Single edits to a minibinder against a TLP18.3, Psb32 and MOLO-1 family protein

The target was the TLP18.3, Psb32 and MOLO-1 founding protein of phosphatase from Sphingomonas.

Target sequence: MLLHGCAAAKVHSQAEVQPAPPVVVATRDVRPLPELTGRVVDNAHLLSAEAITALSQRLAVAEARTCHQLVVVTVPSLVGESIESLGLRLLNGWGIGRRFYDDGVLLLIAPNERRARIEVGFGLENSLTDAEAVMILHRDVIPRFRAGDWNGGIDAAVTSILREIS

Starting binder sequence: PTMREVRGARAFLVKESHNWALPKNEEERRSSLAQFEAALAILQEYAEENKARPDDDVNKIIELAQIVIASLRAM

The predicted pose of the binder on its target:
């Protein structure tokens, strides 16, 4: 018997549901976020269309099973922003995870800067700690990226992340 | 070590771990190695001073630093 799944798996900006306006920031000083087009946003063009489709399906199935949303994003460049800043802006601005649970995870890759980061929502920080995220990057991702195996590194990272948050 | 030193060493090791760039030359490799070794020494001393109450997160970061150091030495 399958239990009813989690609340609808939505990849939305939390800003749409937050009515209180923040302090106004001049738009020309804040770089817009890339468009959220699905569970895999490959703006650095590291993956084939087939790889994107397969990964997207895998992430959808995992979300239905675990209730935790994992999104993979690649950007060609950070353009002077730290990967930590962009990761946090994406996690919050895209509204990754369930509202009030903060249980979203973001795998962010910036190949021009040769940096990757696993951004973990506060609701999961005891399940996937900073140290565990770093070990996944060093064990599973960095050796494969150094070898030019983008799909292998991303796929291995997703496997390890899903194991930790399931 | 002081808690400020411990937090700084931890933050350095976490921040540098998401960077897959290789050192460009021998001087950069030795500089990176020295920085990782200094941060590791601080965390190892902290872990030894707190052996009665082990910090699993710190111990994982120590293990990571040792892997990176071994890689830098093997270059």
């Amino acid at each position: 018997m399958l239990l009813h799944g989690c609340a609808a798996a939505k990849v939305h900006s939390q800003a749409e549901v937050q009515p209180a306006p923040p302090v106004v920031v001049a738009t020309r000083d804040v770089r817009p976020l890339p468009e959220l087009t699905g569970r895999v946003v490959d703006n650095a063009h590291l993956l084939s269309a087939e790889a994107i489709t397969a990964l997207s399906q895998r992430l959808a199935v995992a979300e239905a099973r675990t209730c935790h949303q994992l999104v993979v994003v690649t950007v060609p460049s950070l353009v002077g922003e730290s990967i930590e800043s962009l990761g946090l802006r994406l996690l919050n601005g895209w509204g990754i995870g369930r509202r009030f649970y903060d249980d979203g995870v973001l795998l962010l890759i910036a190949p021009n800067e040769r940096r990757a980061r696993i951004e973990v929502g506060f609701g999961l920080e005891n399940s996937l700690t900073d140290a565990e995220a770093v070990m996944i990057l060093h064990r599973d991702v960095i050796p494969r990226f150094r070898a030019g195996d983008w799909n292998g590194g991303i796929d291995a990272a997703v496997t390890s992340i899903l194991r930790e948050i399931s | 070590p002081t808690m400020r030193e411990v937090r700084g060493a931890r933050a350095f090791l976490v921040k540098e771990s998401h960077n897959w760039a290789l050192p460009k030359n021998e001087e950069e490799r030795r500089s990176s190695l020295a920085q990782f070794e200094a941060a590791l020494a601080i965390l190892q001393e902290y872990a030894e001073e707190n052996k009665a109450r082990p910090d699993d997160d710190v111990n994982k970061i120590i293990e990571l630093a040792q892997i990176v150091i071994a890689s830098l030495r093997a270059m």

All structures and binding outcomes were computed predictions, not measurements.

The first candidate, p.Trp20Asp, replaced a binder loop residue that nestled among target residues including Ile109, Pro111, Ile142, Phe145 and Trp150, with backbone hydrogen bonds to Arg114 and Arg146. Given this edit, the variant was expected to fall short of the starting sequence in binding. It could not be placed reliably on the target, but a small, charged side chain was probably a poor match for this largely nonpolar pocket.

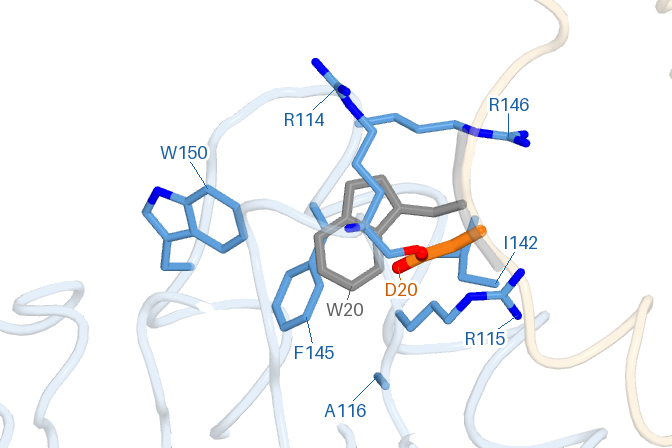
The p.Trp20Asp variant laid onto the starting pose near target Ile142, Phe145 and Trp150, with the old side chain gray, the new one orange and target residues blue. Dashes in these pictures mark polar contacts in a single prediction; the discussion ignores those that don't recur across predictions.

The edit p.Ile67Glu changed a residue in the binder's third helix that only grazed target Met135. In predicted binding, this candidate was improved, and it became the parent sequence. Glu67 lay against target His138, hydrogen-bonded to it and formed a salt bridge with target Arg139, suggesting that a carboxylate suited these polar neighbors better than a hydrocarbon did.

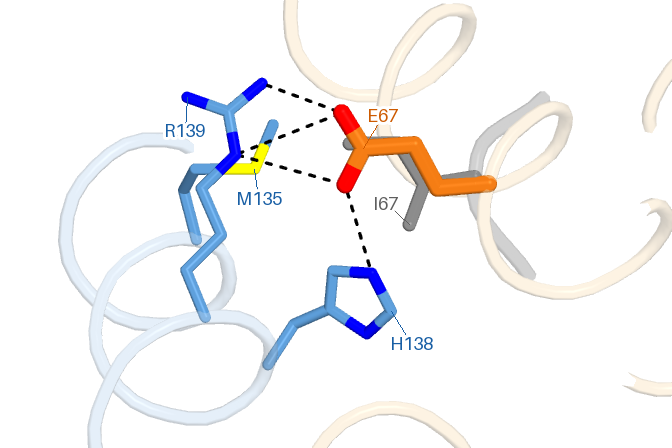
The p.Ile67Glu edit with target Met135, His138 and Arg139.

In the binder's loop, p.Leu22Trp enlarged a residue that rested on target Arg146. Introducing it lowered predicted affinity relative to the parent sequence. Trp22 reached target Ile142, Phe145 and Trp150, the binder shifted, and binder Val14 lost contact with target Val134. The new ring may have competed with binder Trp20 for the same pocket.

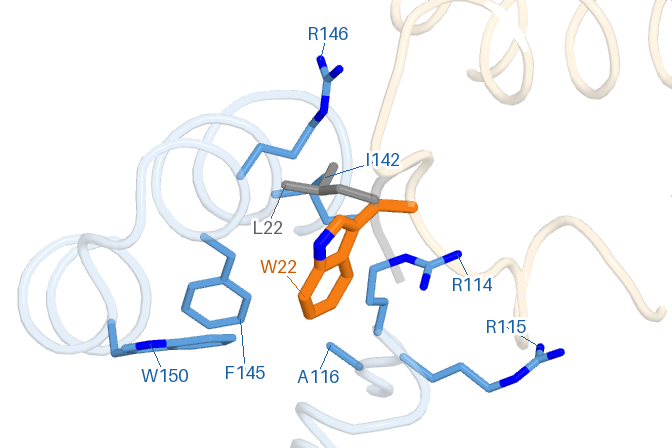
The p.Leu22Trp edit, with the old binder laid onto the new pose, near target Ile142, Phe145, Arg146 and Trp150.

Next door, p.Ala21Val altered a loop residue touching target Arg114. This candidate was expected to bind less well than the parent sequence. Valine kept that contact, but binder Lys15 and Glu16 lost polar links to target Arg115, perhaps because the branched side chain disturbed the loop's shape.

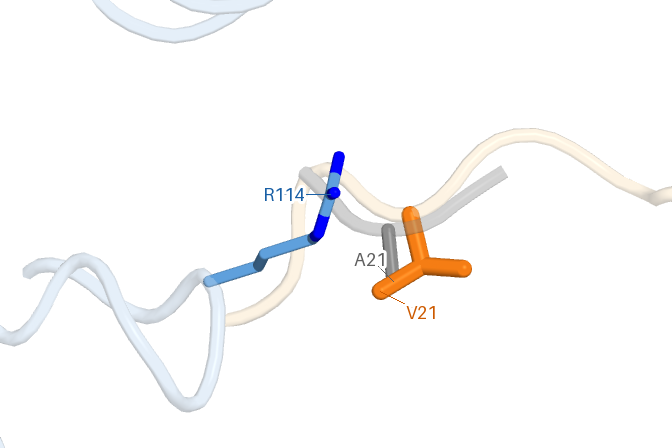
The p.Ala21Val edit beside target Arg114.

The edit p.Ser71Glu fell at a third-helix position with no lasting target contact. Modelled binding was improved, and the edit joined Glu67 in the parent sequence. Glu71 formed a salt bridge with target Arg146, so its added reach and negative charge probably accounted for the gain.

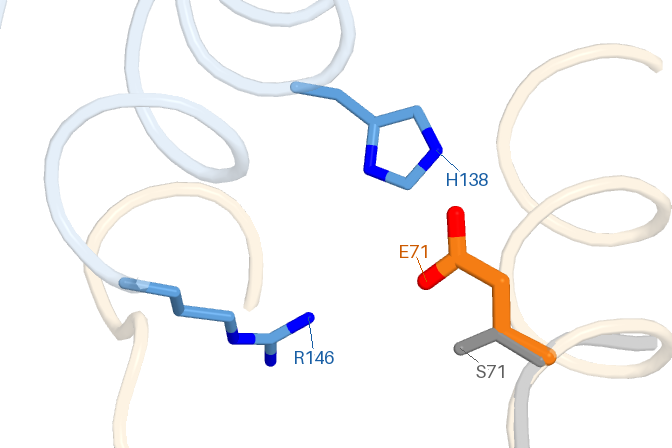
The p.Ser71Glu edit with target His138 and Arg146.

In the binder's first helix, p.Val14Trp replaced a residue seated against target Val134. Introducing it sharply lowered predicted affinity. Tryptophan touched target Asp130 and Ala131 as well, but binder His18 lost its hydrogen bond to target Glu84, and binder Ile61 left target Ala131. The bulky ring seemingly gained its contacts at the expense of the surrounding fit.

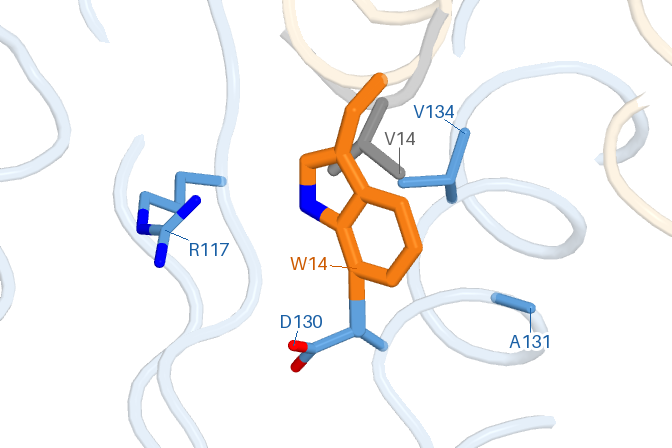
The p.Val14Trp edit with target Arg117, Asp130, Ala131 and Val134.

The candidate p.Asn19Trp changed a loop residue lying against target Arg115. It was expected to fall short of the parent sequence in binding. Tryptophan still met that arginine, but binder His18 no longer packed against target Arg115 and Ala116, which suggested that the extra bulk had unsettled the neighboring residue.

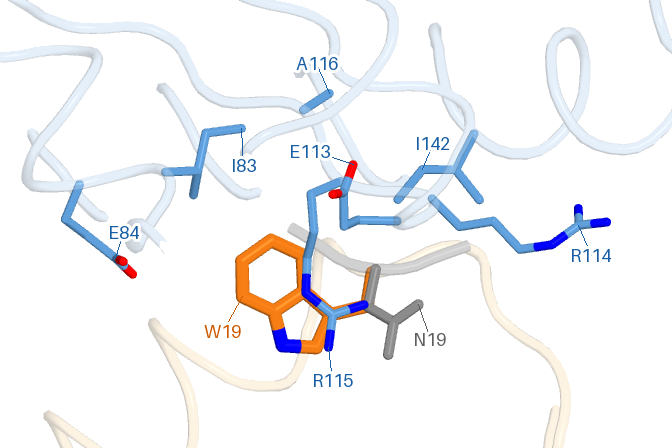
The p.Asn19Trp edit with target residues including Arg114, Arg115 and Ala116.

The edit p.Arg10Ala shortened a first-helix residue that, in the parent sequence, only brushed target Asp130 and Ala131. Predicted binding was impaired. Alanine made no persistent contact, although binder Asp57 gained contacts with target Thr129 and Ala131. The arginine had formed a salt bridge with target Asp130 in the starting design and may still have supplied electrostatic attraction.

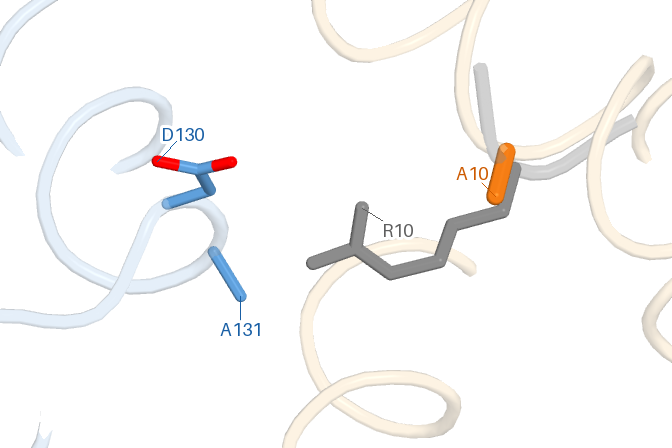
The p.Arg10Ala edit with target Asp130 and Ala131.

With p.Ala21Leu, the binder alanine beside target Arg114 was exchanged for a longer side chain. The edit lowered computed affinity. Leucine found no new partner, while binder His18 lost packing against target Ala116 and binder Glu67 lost its hold on target His138. Like valine, it may have been hard to accommodate without moving the loop.

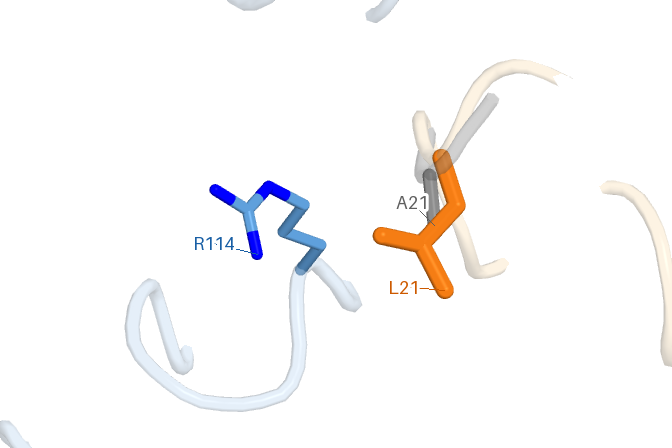
The p.Ala21Leu edit beside target Arg114.

The candidate p.Glu67Trp replaced the binder glutamate that engaged target His138 and Arg139. It was expected to fall far short of the parent sequence in binding. Tryptophan still leaned on the histidine but made neither the hydrogen bond nor the salt bridge, and packing alone apparently could not replace them.

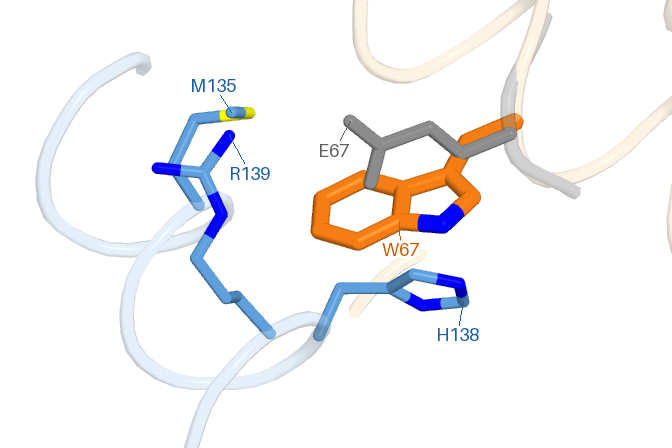
The p.Glu67Trp edit with target Met135, His138 and Arg139.

The edit p.Glu67Ser exchanged the same partner of target His138 and Arg139 for a small polar residue. Modelled binding was impaired. Serine preserved both packing and hydrogen bonding with the histidine, but target Arg139 lost its salt bridges to binder positions 67 and 63. Together with the larger drop for tryptophan, this suggested that charge and hydrogen bonding each contributed.

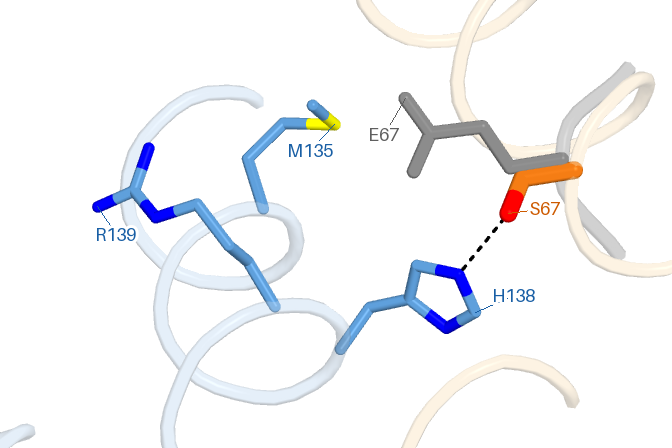
The p.Glu67Ser edit with target Met135, His138 and Arg139.

In the third helix, p.Leu64Tyr changed a residue resting on target Val134, Met135 and His138. Introducing it greatly raised predicted affinity, and it was carried into the parent sequence alongside Glu67 and Glu71. Tyr64 lay against target Val134 and His138, where a flat aromatic ring plausibly fitted better. Contacts also changed elsewhere: binder Asn19 and Asp57 gained hydrogen bonds to target Arg115 and Thr129, respectively, while binder His18 lost some packing.

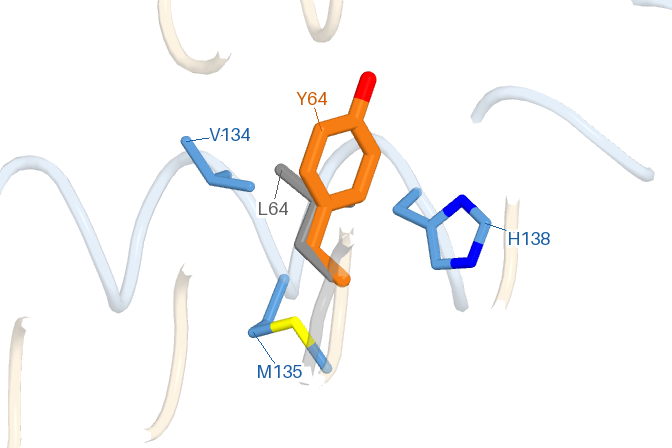
The p.Leu64Tyr edit with target Val134, Met135 and His138.

The candidate p.Ser17Met lengthened a first-helix residue that touched target Val134. Given this edit, the variant was expected to bind far more weakly than the parent sequence. Methionine reached target Ala133 and Leu137 as well as Val134. These added contacts did not explain the drop, though crowding was a possibility.

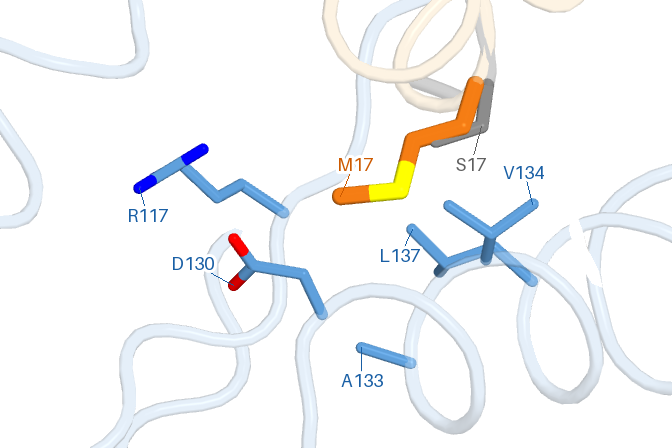
The p.Ser17Met edit with target residues including Ala133, Val134 and Leu137.

The edit p.Trp20Lys replaced the binder ring lodged among target Ile142, Phe145, Trp150 and their neighbors. Predicted binding was severely impaired. Lysine retained the backbone hydrogen bonds but packed only against target Arg114 and Ile142. As with aspartate, the likely cause was a charged side chain that left the nonpolar pocket unfilled.

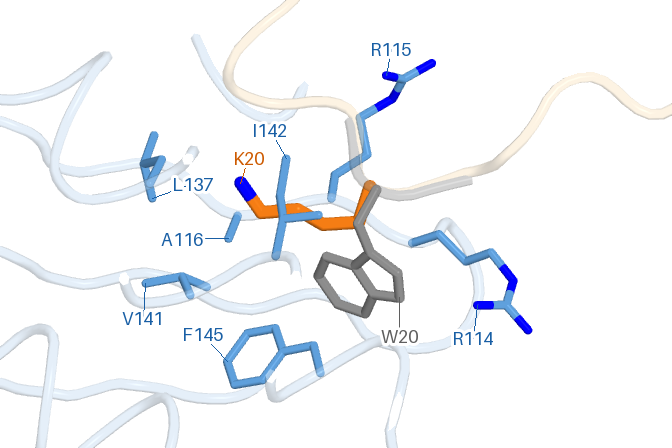
The p.Trp20Lys edit with target residues including Arg114, Ile142 and Phe145.

With p.Val14Lys, a charge was placed where binder valine met target Val134. The edit kept predicted affinity about level, and the parent sequence was retained. Lysine preserved that contact and formed a salt bridge with target Asp130, but lay near the positive charge of target Arg117. Attraction and repulsion may have cancelled, with the flexible chain fitting where tryptophan had not.

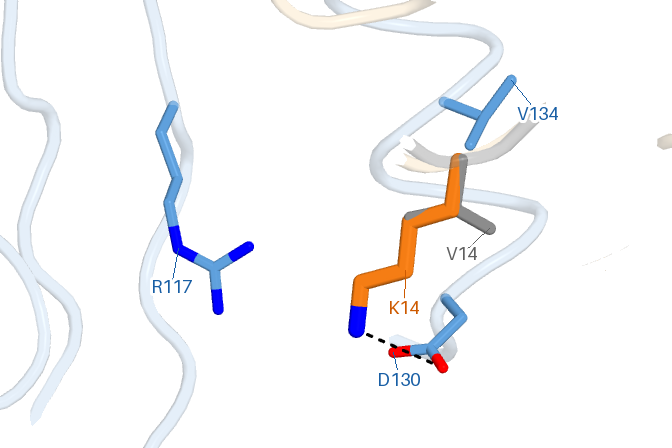
The p.Val14Lys edit with target Arg117, Asp130 and Val134.

The candidate p.Ala21Pro changed the loop alanine touching target Arg114. It was expected to trail the parent sequence in binding. Proline kept the contact, but binder Asn19 and Trp20 lost packing against target Arg115 and Ile109, respectively. Taken with valine and leucine, this suggested that the loop sat best with a small residue here.

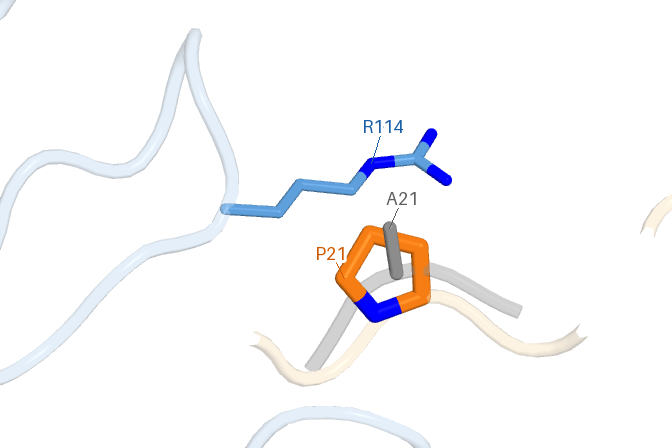
The p.Ala21Pro edit beside target Arg114.

The edit p.Tyr64Phe removed the hydroxyl from the binder ring lying on target Val134 and His138. Modelled binding was essentially unchanged, and the parent sequence kept tyrosine. Phenylalanine met the same residues, implying that the ring, more than the hydroxyl, explained the advantage over leucine.

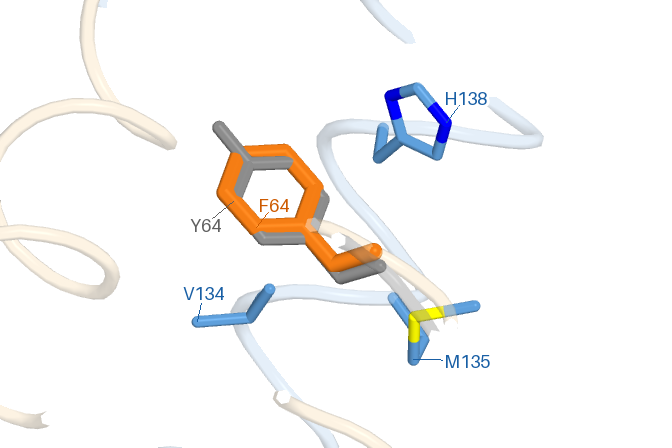
The p.Tyr64Phe edit with target Val134, Met135 and His138.

The best design overall carried p.Leu64Tyr + p.Ile67Glu + p.Ser71Glu. It was predicted to bind far better than the starting sequence, with a confidently modelled interface.

Final binder sequence: PTMREVRGARAFLVKESHNWALPKNEEERRSSLAQFEAALAILQEYAEENKARPDDDVNKIIEYAQEVIAELRAM

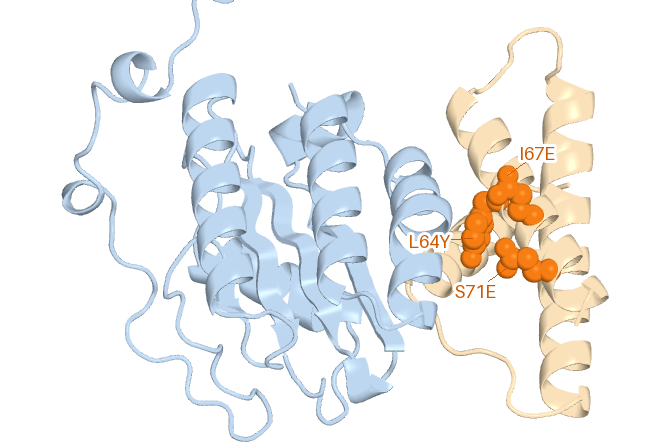
The final complex, with the target pale blue, the binder pale orange and the side chains that differ from the start as orange spheres.

The predictions favored a binder with tryptophan at position 20, filling the pocket around target Ile142, Phe145 and Trp150, and tyrosine or phenylalanine at position 64, covering target Val134 and His138. They also favored glutamate at binder position 67, facing target His138 and Arg139, and at position 71, although its salt bridge to target Arg146 was not evident in the final model. Arginine was preferred to alanine at binder position 10. Binder His18, never itself edited, supplied hydrogen bonds to target Glu84, Ala116 and Arg117.

The predictions disfavored charged replacements for binder Trp20, loss of the carboxylate at position 67, and the larger residues tried in place of Ser17, Asn19, Ala21 and Leu22. Binder position 14 accepted valine or lysine but not tryptophan. Along the first helix and loop, added bulk generally weakened predicted binding even when the new side chain touched more of the target.